User: The target is a YciI family protein from Streptomycetaceae: MVPYMVLMYADPAATEAMTAEERAEVFRGNDRLHEDLAGTGEMLNGAGLPLPRDATAIRLRRDGTTTADGPLTGATEQLTASYLVDCATPERALEIAGRV

The starting nanobody, numbered sequentially along its chain, is: DVQLVESGGGLVQPGGSLRLSCAASESTFFLYSIAWYRQGPGEQRELVAVINFSGMTDYADSVKGRFTISRDNAKNMVYLLMSNLRPEDTAVYYCNRFDGGPWGQGTQVTVSS

Predicted structure:
Amino acid sequence: MVPYMVLMYADPAATEAMTAEERAEVFRGNDRLHEDLAGTGEMLNGAGLPLPRDATAIRLRRDGTTTADGPLTGATEQLTASYLVDCATPERALEIAGRV
Amino acid sequence: DVQLVESGGGLVQPGGSLRLSCAASESTFFLYSIAWYRQGPGEQRELVAVINFSGMTDYADSVKGRFTISRDNAKNMVYLLMSNLRPEDTAVYYCNRFDGGPWGQGTQVTVSS
Repeated sequence: MVPYMVLMYADPAATEAMTAEERAEVFRGNDRLHEDLAGTGEMLNGAGLPLPRDATAIRLRRDGTTTADGPLTGATEQLTASYLVDCATPERALEIAGRV
Repeated sequence: DVQLVESGGGLVQPGGSLRLSCAASESTFFLYSIAWYRQGPGEQRELVAVINFSGMTDYADSVKGRFTISRDNAKNMVYLLMSNLRPEDTAVYYCNRFDGGPWGQGTQVTVSS
């Protein structure tokens, strides 16, 4: 068994545009995956993150360290959650990531 | 399974605020979407708000802008902050997993002058 970290990214604007039915499907899918991984013992931990606008970026450069409010990048997709899973193979970790 | 206990209800005047609490007994609580429901006298139970493990939320139209769901996974707690309460918000409020589970006793919220 080898631990893998699965990082979830989402577009905040797309998330805000979801319908109630789409949100409900996300809630059910997340819960089903988490229950499955807990049942197999593969789920070690998981965390949801605050909104990207509440993040603080700290960058270490050769010429010094900078600190900025907001997300690390200006990219459309932002980190929203992470999972720590204990898997027998990299292929299983990729399968889990594809369900997220 | 997850056992959830509601608290924080009471009598409040219209326009007032209350914060409901949902306490979980299991350490895996942080994995699940938790929802608040309410049931008025003679009515069907209706979804009020939901929050998933990553903080995505949704609200019934009747409470948008007035109610806020939040969670504190370190304490195994989910909260419902109710502001600008109206008489039609009077109900027994329940928390449960979004995908279902046993219902608790709920907590009564009464909005009356």

Reply: Every structure and binding outcome here is a prediction from a modeled interface, not a measurement.

User: What does p.Ser33Tyr + p.Arg97Tyr do to the binder?

Reply: Ser33 in CDR1 touches target Phe27 and hydrogen-bonds to target Asp31, while Arg97 in CDR3 forms a salt bridge with target Glu35. The pair of changes is predicted to weaken binding greatly, so the starting design remains the reference. No reliable pose emerges. Crowding or lost polar bonds could be responsible, but this round cannot separate the changes.

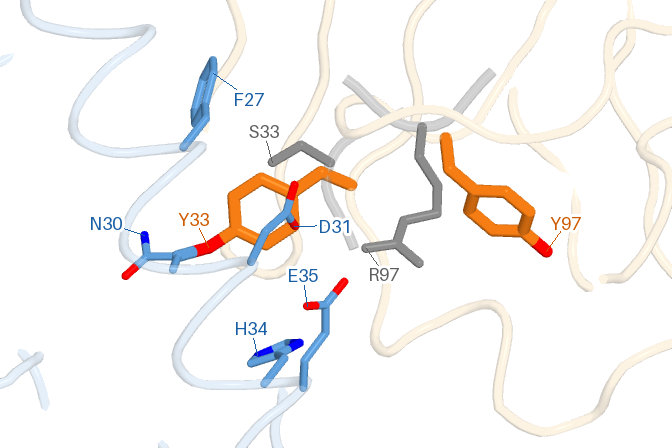
The change p.Ser33Tyr + p.Arg97Tyr, with old side chains gray, new ones orange, and target residues including Phe27, Asp31 and Glu35 blue. Here and below, any dashes link polar atoms that lie close in one sampled model; some don't hold up in repeat predictions, and the text doesn't count them.

User: What about p.Asp58Ala + p.Asp99Glu?

Reply: Asp58 in CDR2 lies against target Arg23 and Phe27, and Asp99 in CDR3 sits near the like charges of target Asp31 and Glu35. This variant is predicted to bind better and becomes the reference. Ala58 still touches target Phe27, and Glu99 forms a salt bridge with target Arg28. The longer acid plausibly trades repulsion for attraction, though either change could contribute.

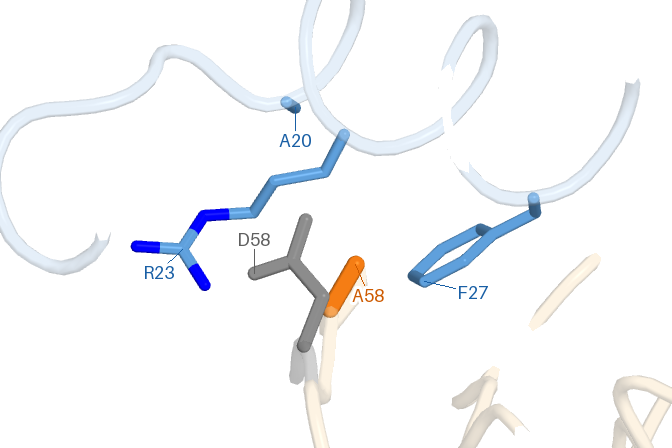
The change p.Asp58Ala beside target Ala20, Arg23 and Phe27.

User: How does p.Tyr32Ser fare?

Reply: Tyr32 in CDR1 rests on target Asp31, His34 and Glu35. The change is predicted to be neutral, and the reference stays. Ser32 only grazes target Asp31, and binder Ser33 loses contact with target Phe27, which suggests the ring's packing adds little.

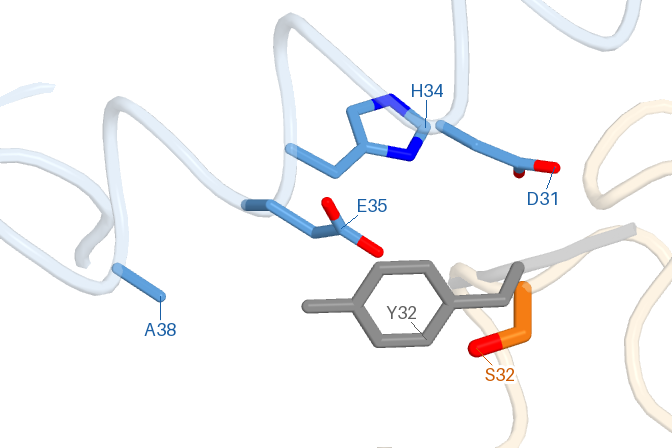
The change p.Tyr32Ser near target Asp31, His34 and Glu35.

User: And p.Tyr32Asn + p.Thr57Tyr?

Reply: Tyr32 covers that same stretch of target helix, and Thr57 in CDR2 hydrogen-bonds through its backbone to target Arg23. Predicted binding is essentially unchanged, so neither change is kept. Asn32 just brushes target Asp31. Tyr57 retains the bond, probably because a backbone interaction depends little on the side chain.

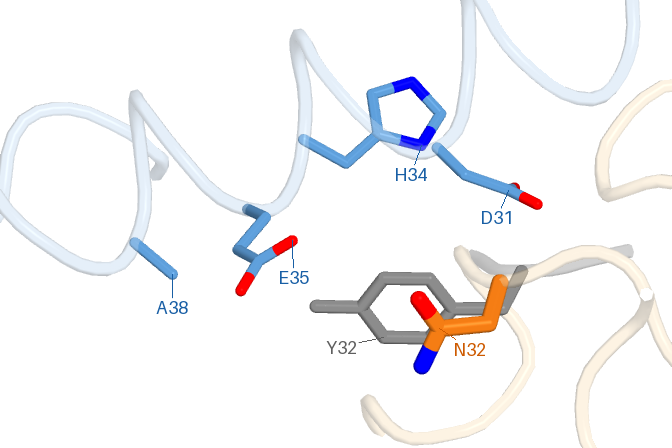
The change p.Tyr32Asn with target Asp31, His34 and Glu35.

User: What happens with p.Val50Pro?

Reply: Val50 in CDR2 leans on target Phe27. The change is computed to be neutral and is not carried forward. Proline touches the same ring, so one small nonpolar side chain seems able to replace the other.

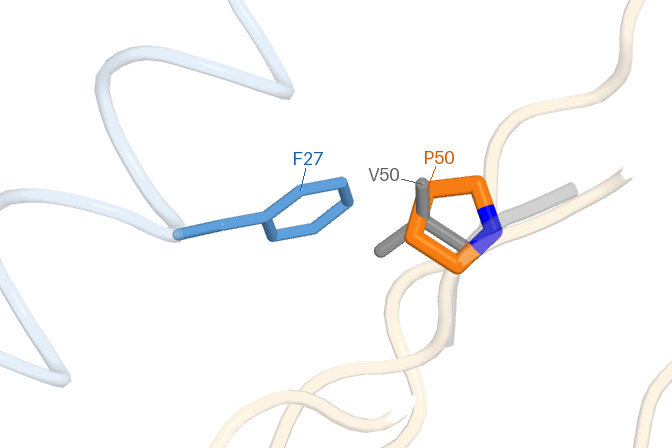
The change p.Val50Pro next to target Phe27.

User: What does p.Phe30Leu + p.Phe53His give?

Reply: Phe30 in CDR1 grazes target Gly46, while Phe53 in CDR2 nestles among target Met8, Asn30, His34, Ala47, Ala81 and Tyr83. Together the changes are predicted to destabilize the complex, and the reference holds. Leu30 has no steady contact. His53 keeps target Met8, Asn30 and Ala81 and hydrogen-bonds to that asparagine, but loses the rest. Binder Leu31 and Ser54 gain contacts, while binder Tyr32 loses target Glu35. The smaller, more polar ring may fill the site less well, although its effect is not isolated.

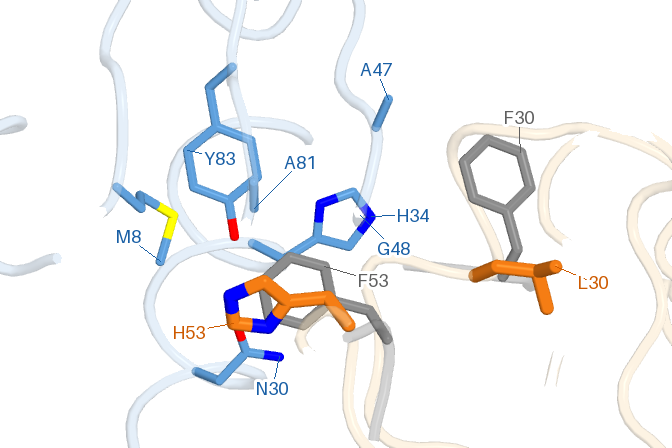
The change p.Phe30Leu + p.Phe53His with target Met8, Asn30, His34 and Tyr83.

User: How about p.Leu31Ile + p.Phe53His + p.Thr57Asp?

Reply: Leu31 in CDR1 touches target His34, Met43 and Gly46, with a backbone hydrogen bond to that histidine. Phe53 occupies the site just described, and Thr57 bonds to target Arg23. This round is computed to be unfavorable and is dropped. Both backbone bonds survive, but Ile31 touches only target His34. His53 meets target Asn30, His34 and Tyr83, hydrogen-bonding to the tyrosine. Reduced nonpolar packing is a likely cause, though no single change can be blamed.

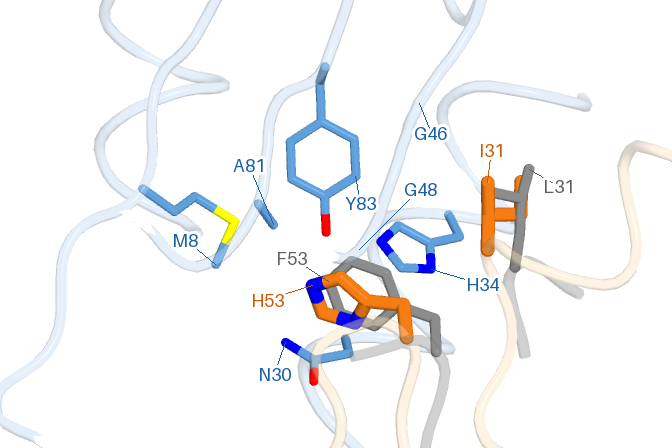
The change p.Leu31Ile + p.Phe53His among target Asn30, His34, Gly46 and Tyr83.

User: What follows from p.Met56Ala?

Reply: Met56 in CDR2 lies across target Arg23, Val26 and Phe27. Alanine is predicted to weaken binding, so the reference keeps methionine. Ala56 reaches only target Phe27, binder Tyr32 and Ser33 lose some packing, and binder Asn52 loses its hydrogen bond to target Asn30. A methyl group appears too short to cover this helical patch.

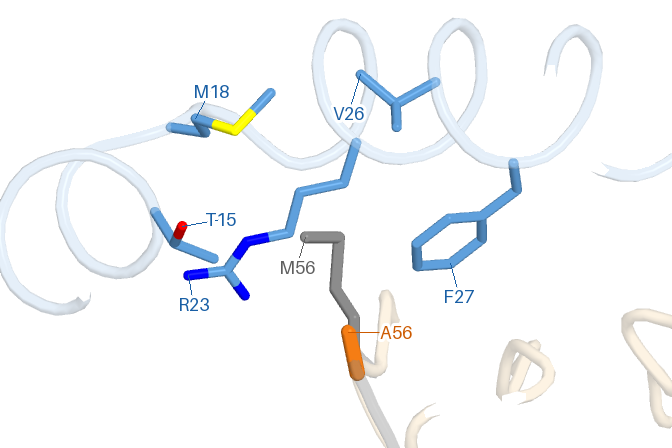
The change p.Met56Ala facing target Arg23, Val26 and Phe27.

User: And p.Ala58Asn?

Reply: Ala58 touches target Phe27. Asparagine is predicted to be neutral, leaving the reference as it is. Asn58 contacts target Ala20, Arg23 and Phe27 and hydrogen-bonds to the backbone of that alanine, while binder Phe30 picks up target Asn45. The cost of stripping water from the amide may cancel these gains.

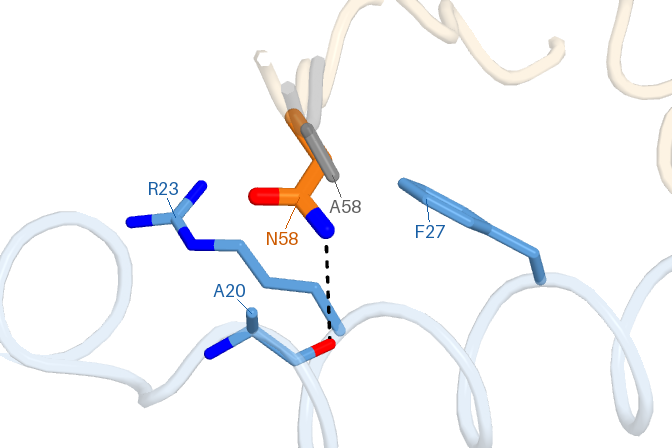
The change p.Ala58Asn beside target Ala20, Arg23 and Phe27.

User: What is the effect of p.Asn52Tyr?

Reply: Asn52 in CDR2 sits against target Phe27 and hydrogen-bonds to target Asn30. The change is predicted to be strongly deleterious and is discarded. The variant has no dependable placement on the target, perhaps because the bulky ring neither fits the space nor reproduces the amide's bond.

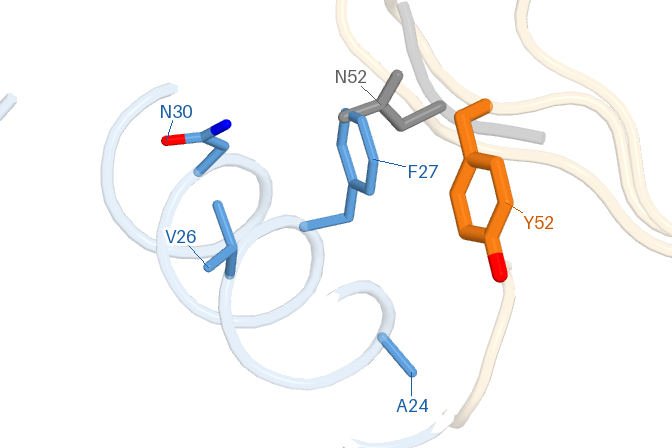
The change p.Asn52Tyr near target Val26, Phe27 and Asn30.

User: How does p.Ser33Arg do?

Reply: Ser33 touches target Phe27 and bonds to target Asp31 through both backbone and side chain. With arginine the design is predicted to bind far worse, so the reference stands. Its contacts cannot be assigned with confidence. Arginine could in principle pair with the aspartate, but there is probably too little room.

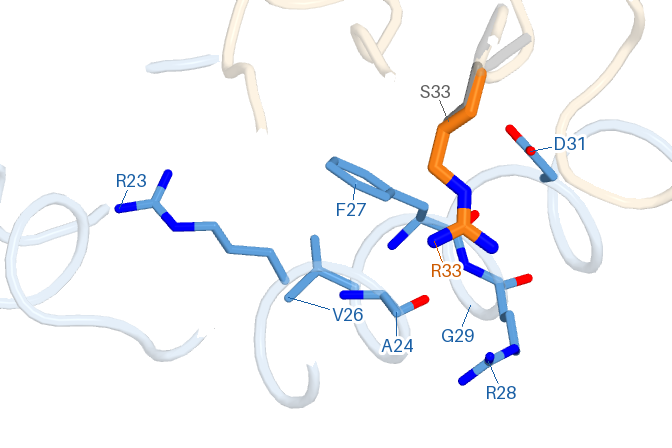
The p.Ser33Arg variant laid onto the earlier design's pose, with target Phe27, Arg28 and Asp31.

User: What about p.Tyr32Gln?

Reply: Tyr32 lies along target Asp31, His34 and Glu35. Glutamine is computed to be neutral and is not adopted. It only skims target Asp31, as serine and asparagine do, reinforcing the inference that this position contributes little.

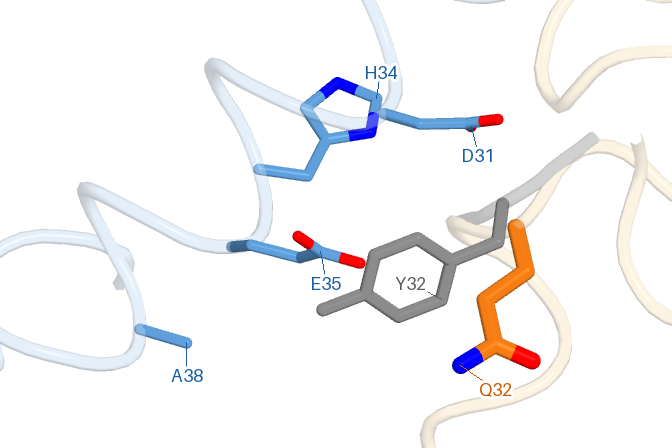
The change p.Tyr32Gln alongside target Asp31, His34 and Glu35.

User: What does p.Ser54Tyr do?

Reply: Ser54 in CDR2 makes only glancing contact with target Gly48, Leu49 and Thr80. Tyrosine is predicted to stabilize the complex, and this variant becomes the reference. Tyr54 settles against target Met8, Gly48 and Thr80, so the ring likely covers strand surface that serine can hardly reach.

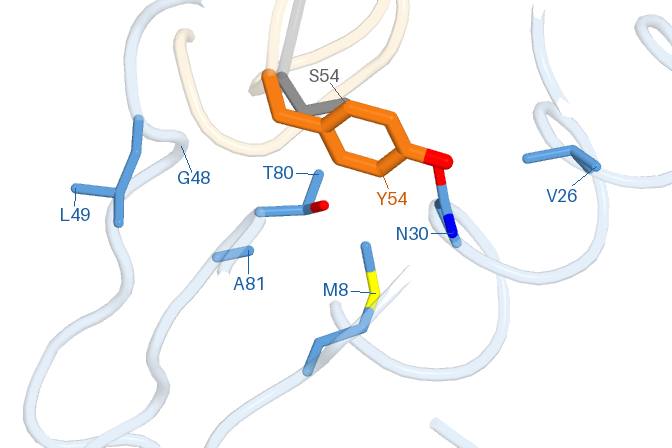
The change p.Ser54Tyr with target Met8, Gly48, Leu49 and Thr80.

User: And p.Ser33Phe?

Reply: Ser33 still touches target Phe27 and hydrogen-bonds to target Asp31. The change is computed to be highly unfavorable, so serine stays. No trustworthy pose results. Phenylalanine adds bulk and removes the hydroxyl, and together with the arginine and tyrosine variants it points to a tight, polar site.

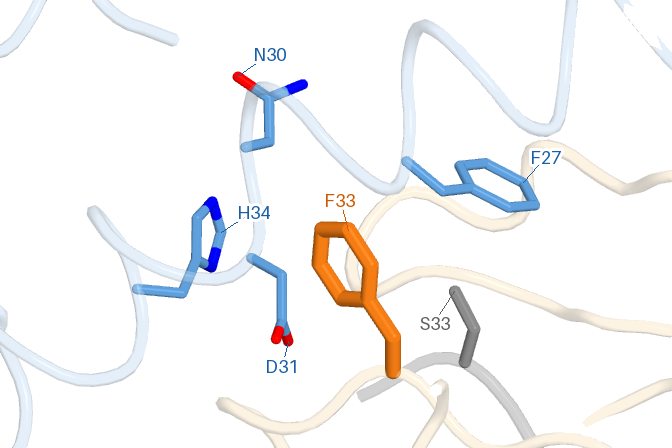
The change p.Ser33Phe near target Phe27, Asn30 and Asp31.

User: How does p.Met56Glu compare?

Reply: In this reference, Met56 contacts target Met18, Arg23, Val26 and Phe27. Glutamate is predicted to weaken binding sharply and is rejected. Glu56 touches target Thr15 and Phe27. Binder Asn52 loses its hydrogen bond, and binder Tyr54 and Ala58 lose target Gly48 and Phe27, respectively. A charge probably suits this largely nonpolar patch poorly, despite the nearby arginine.

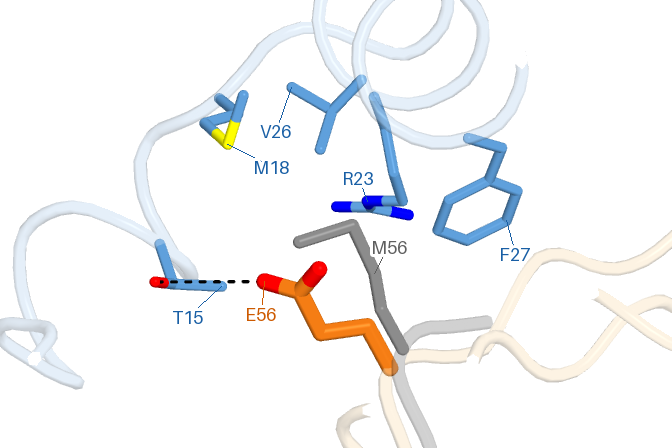
The change p.Met56Glu among target Thr15, Met18, Arg23, Val26 and Phe27.

User: What comes of p.Phe53Gln + p.Ala58Val + p.Phe98Asn?

Reply: Phe53 contacts target Asn30, His34, Ala47, Gly48, Ala81 and Tyr83. Ala58 touches target Arg23 and Phe27, and Phe98 in CDR3 rests on target Ala24 and Phe27. The combination is predicted to be deleterious, and the reference is unchanged. The binder shifts: Gln53 hydrogen-bonds to target His34, Val58 adds target Ala20, and Asn98 bonds to target Arg28 and the backbone of target Ala24. Binder Tyr54 gains contacts, but binder Leu31 loses its backbone bond. The new polar bonds seem not to repay the lost aromatic packing, though individual effects are unresolved.

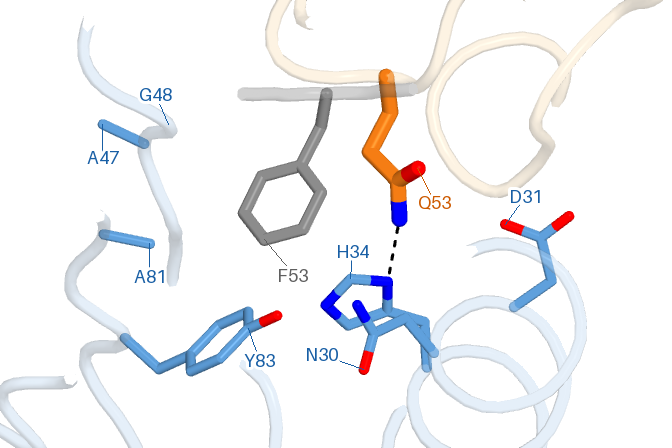
The change p.Phe53Gln with target Asn30, His34, Ala81 and Tyr83.

User: What about p.Thr28Ser + p.Phe30Ser + p.Met56Leu?

Reply: Thr28 and Phe30 in CDR1 have no lasting target contact, while Met56 meets target Met18, Arg23, Val26 and Phe27. This round is predicted to be beneficial and gives the new reference. Neither serine engages the target steadily, and Leu56 covers target Arg23, Val26 and Phe27. The contacts do not explain the gain. Leucine's lower flexibility might help, but the serines may also matter.

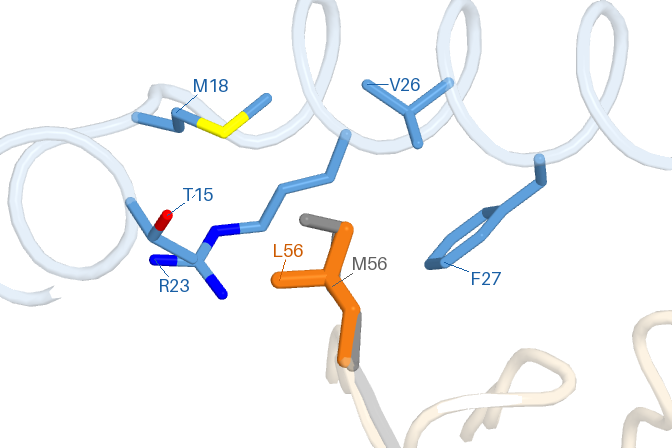
The change p.Met56Leu facing target Met18, Arg23, Val26 and Phe27.

User: Which design comes out best overall?

Reply: It carries p.Thr28Ser + p.Phe30Ser + p.Ser54Tyr + p.Met56Leu + p.Asp58Ala + p.Asp99Glu and is predicted to bind far better than the start, with moderate confidence in the modeled interface. Its sequence is: DVQLVESGGGLVQPGGSLRLSCAASESSFSLYSIAWYRQGPGEQRELVAVINFYGLTAYADSVKGRFTISRDNAKNMVYLLMSNLRPEDTAVYYCNRFEGGPWGQGTQVTVSS

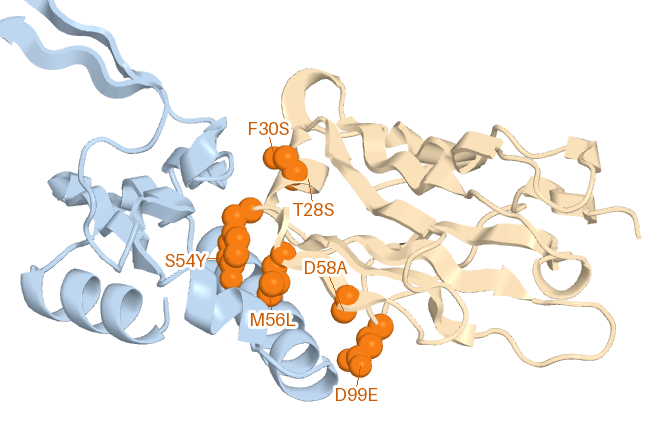
The whole final complex, with the target pale blue, the binder pale orange, and side chains that differ from the start as orange spheres.

User: What does this target want from a binder?

Reply: The predictions favor nonpolar cover for the target helix around Phe27 and for the neighboring strands. On the binder, that means leucine or methionine at 56, tyrosine at 54, and probably Leu31, Phe53 and Phe98, although those three are varied only in combinations. Small hydrogen-bonding residues are favored at binder 33 and 52, with serine facing target Asp31 and asparagine facing target Asn30. The best model also pairs binder Arg97 with target Glu35 and binder Glu99 with target Arg28.

Binder positions 32, 50, 57 and 58 appear more tolerant. The predictions argue against bulk at 33 or 52, a very short or acidic side chain at 56, and probably against trading aromatic packing for extra hydrogen bonds.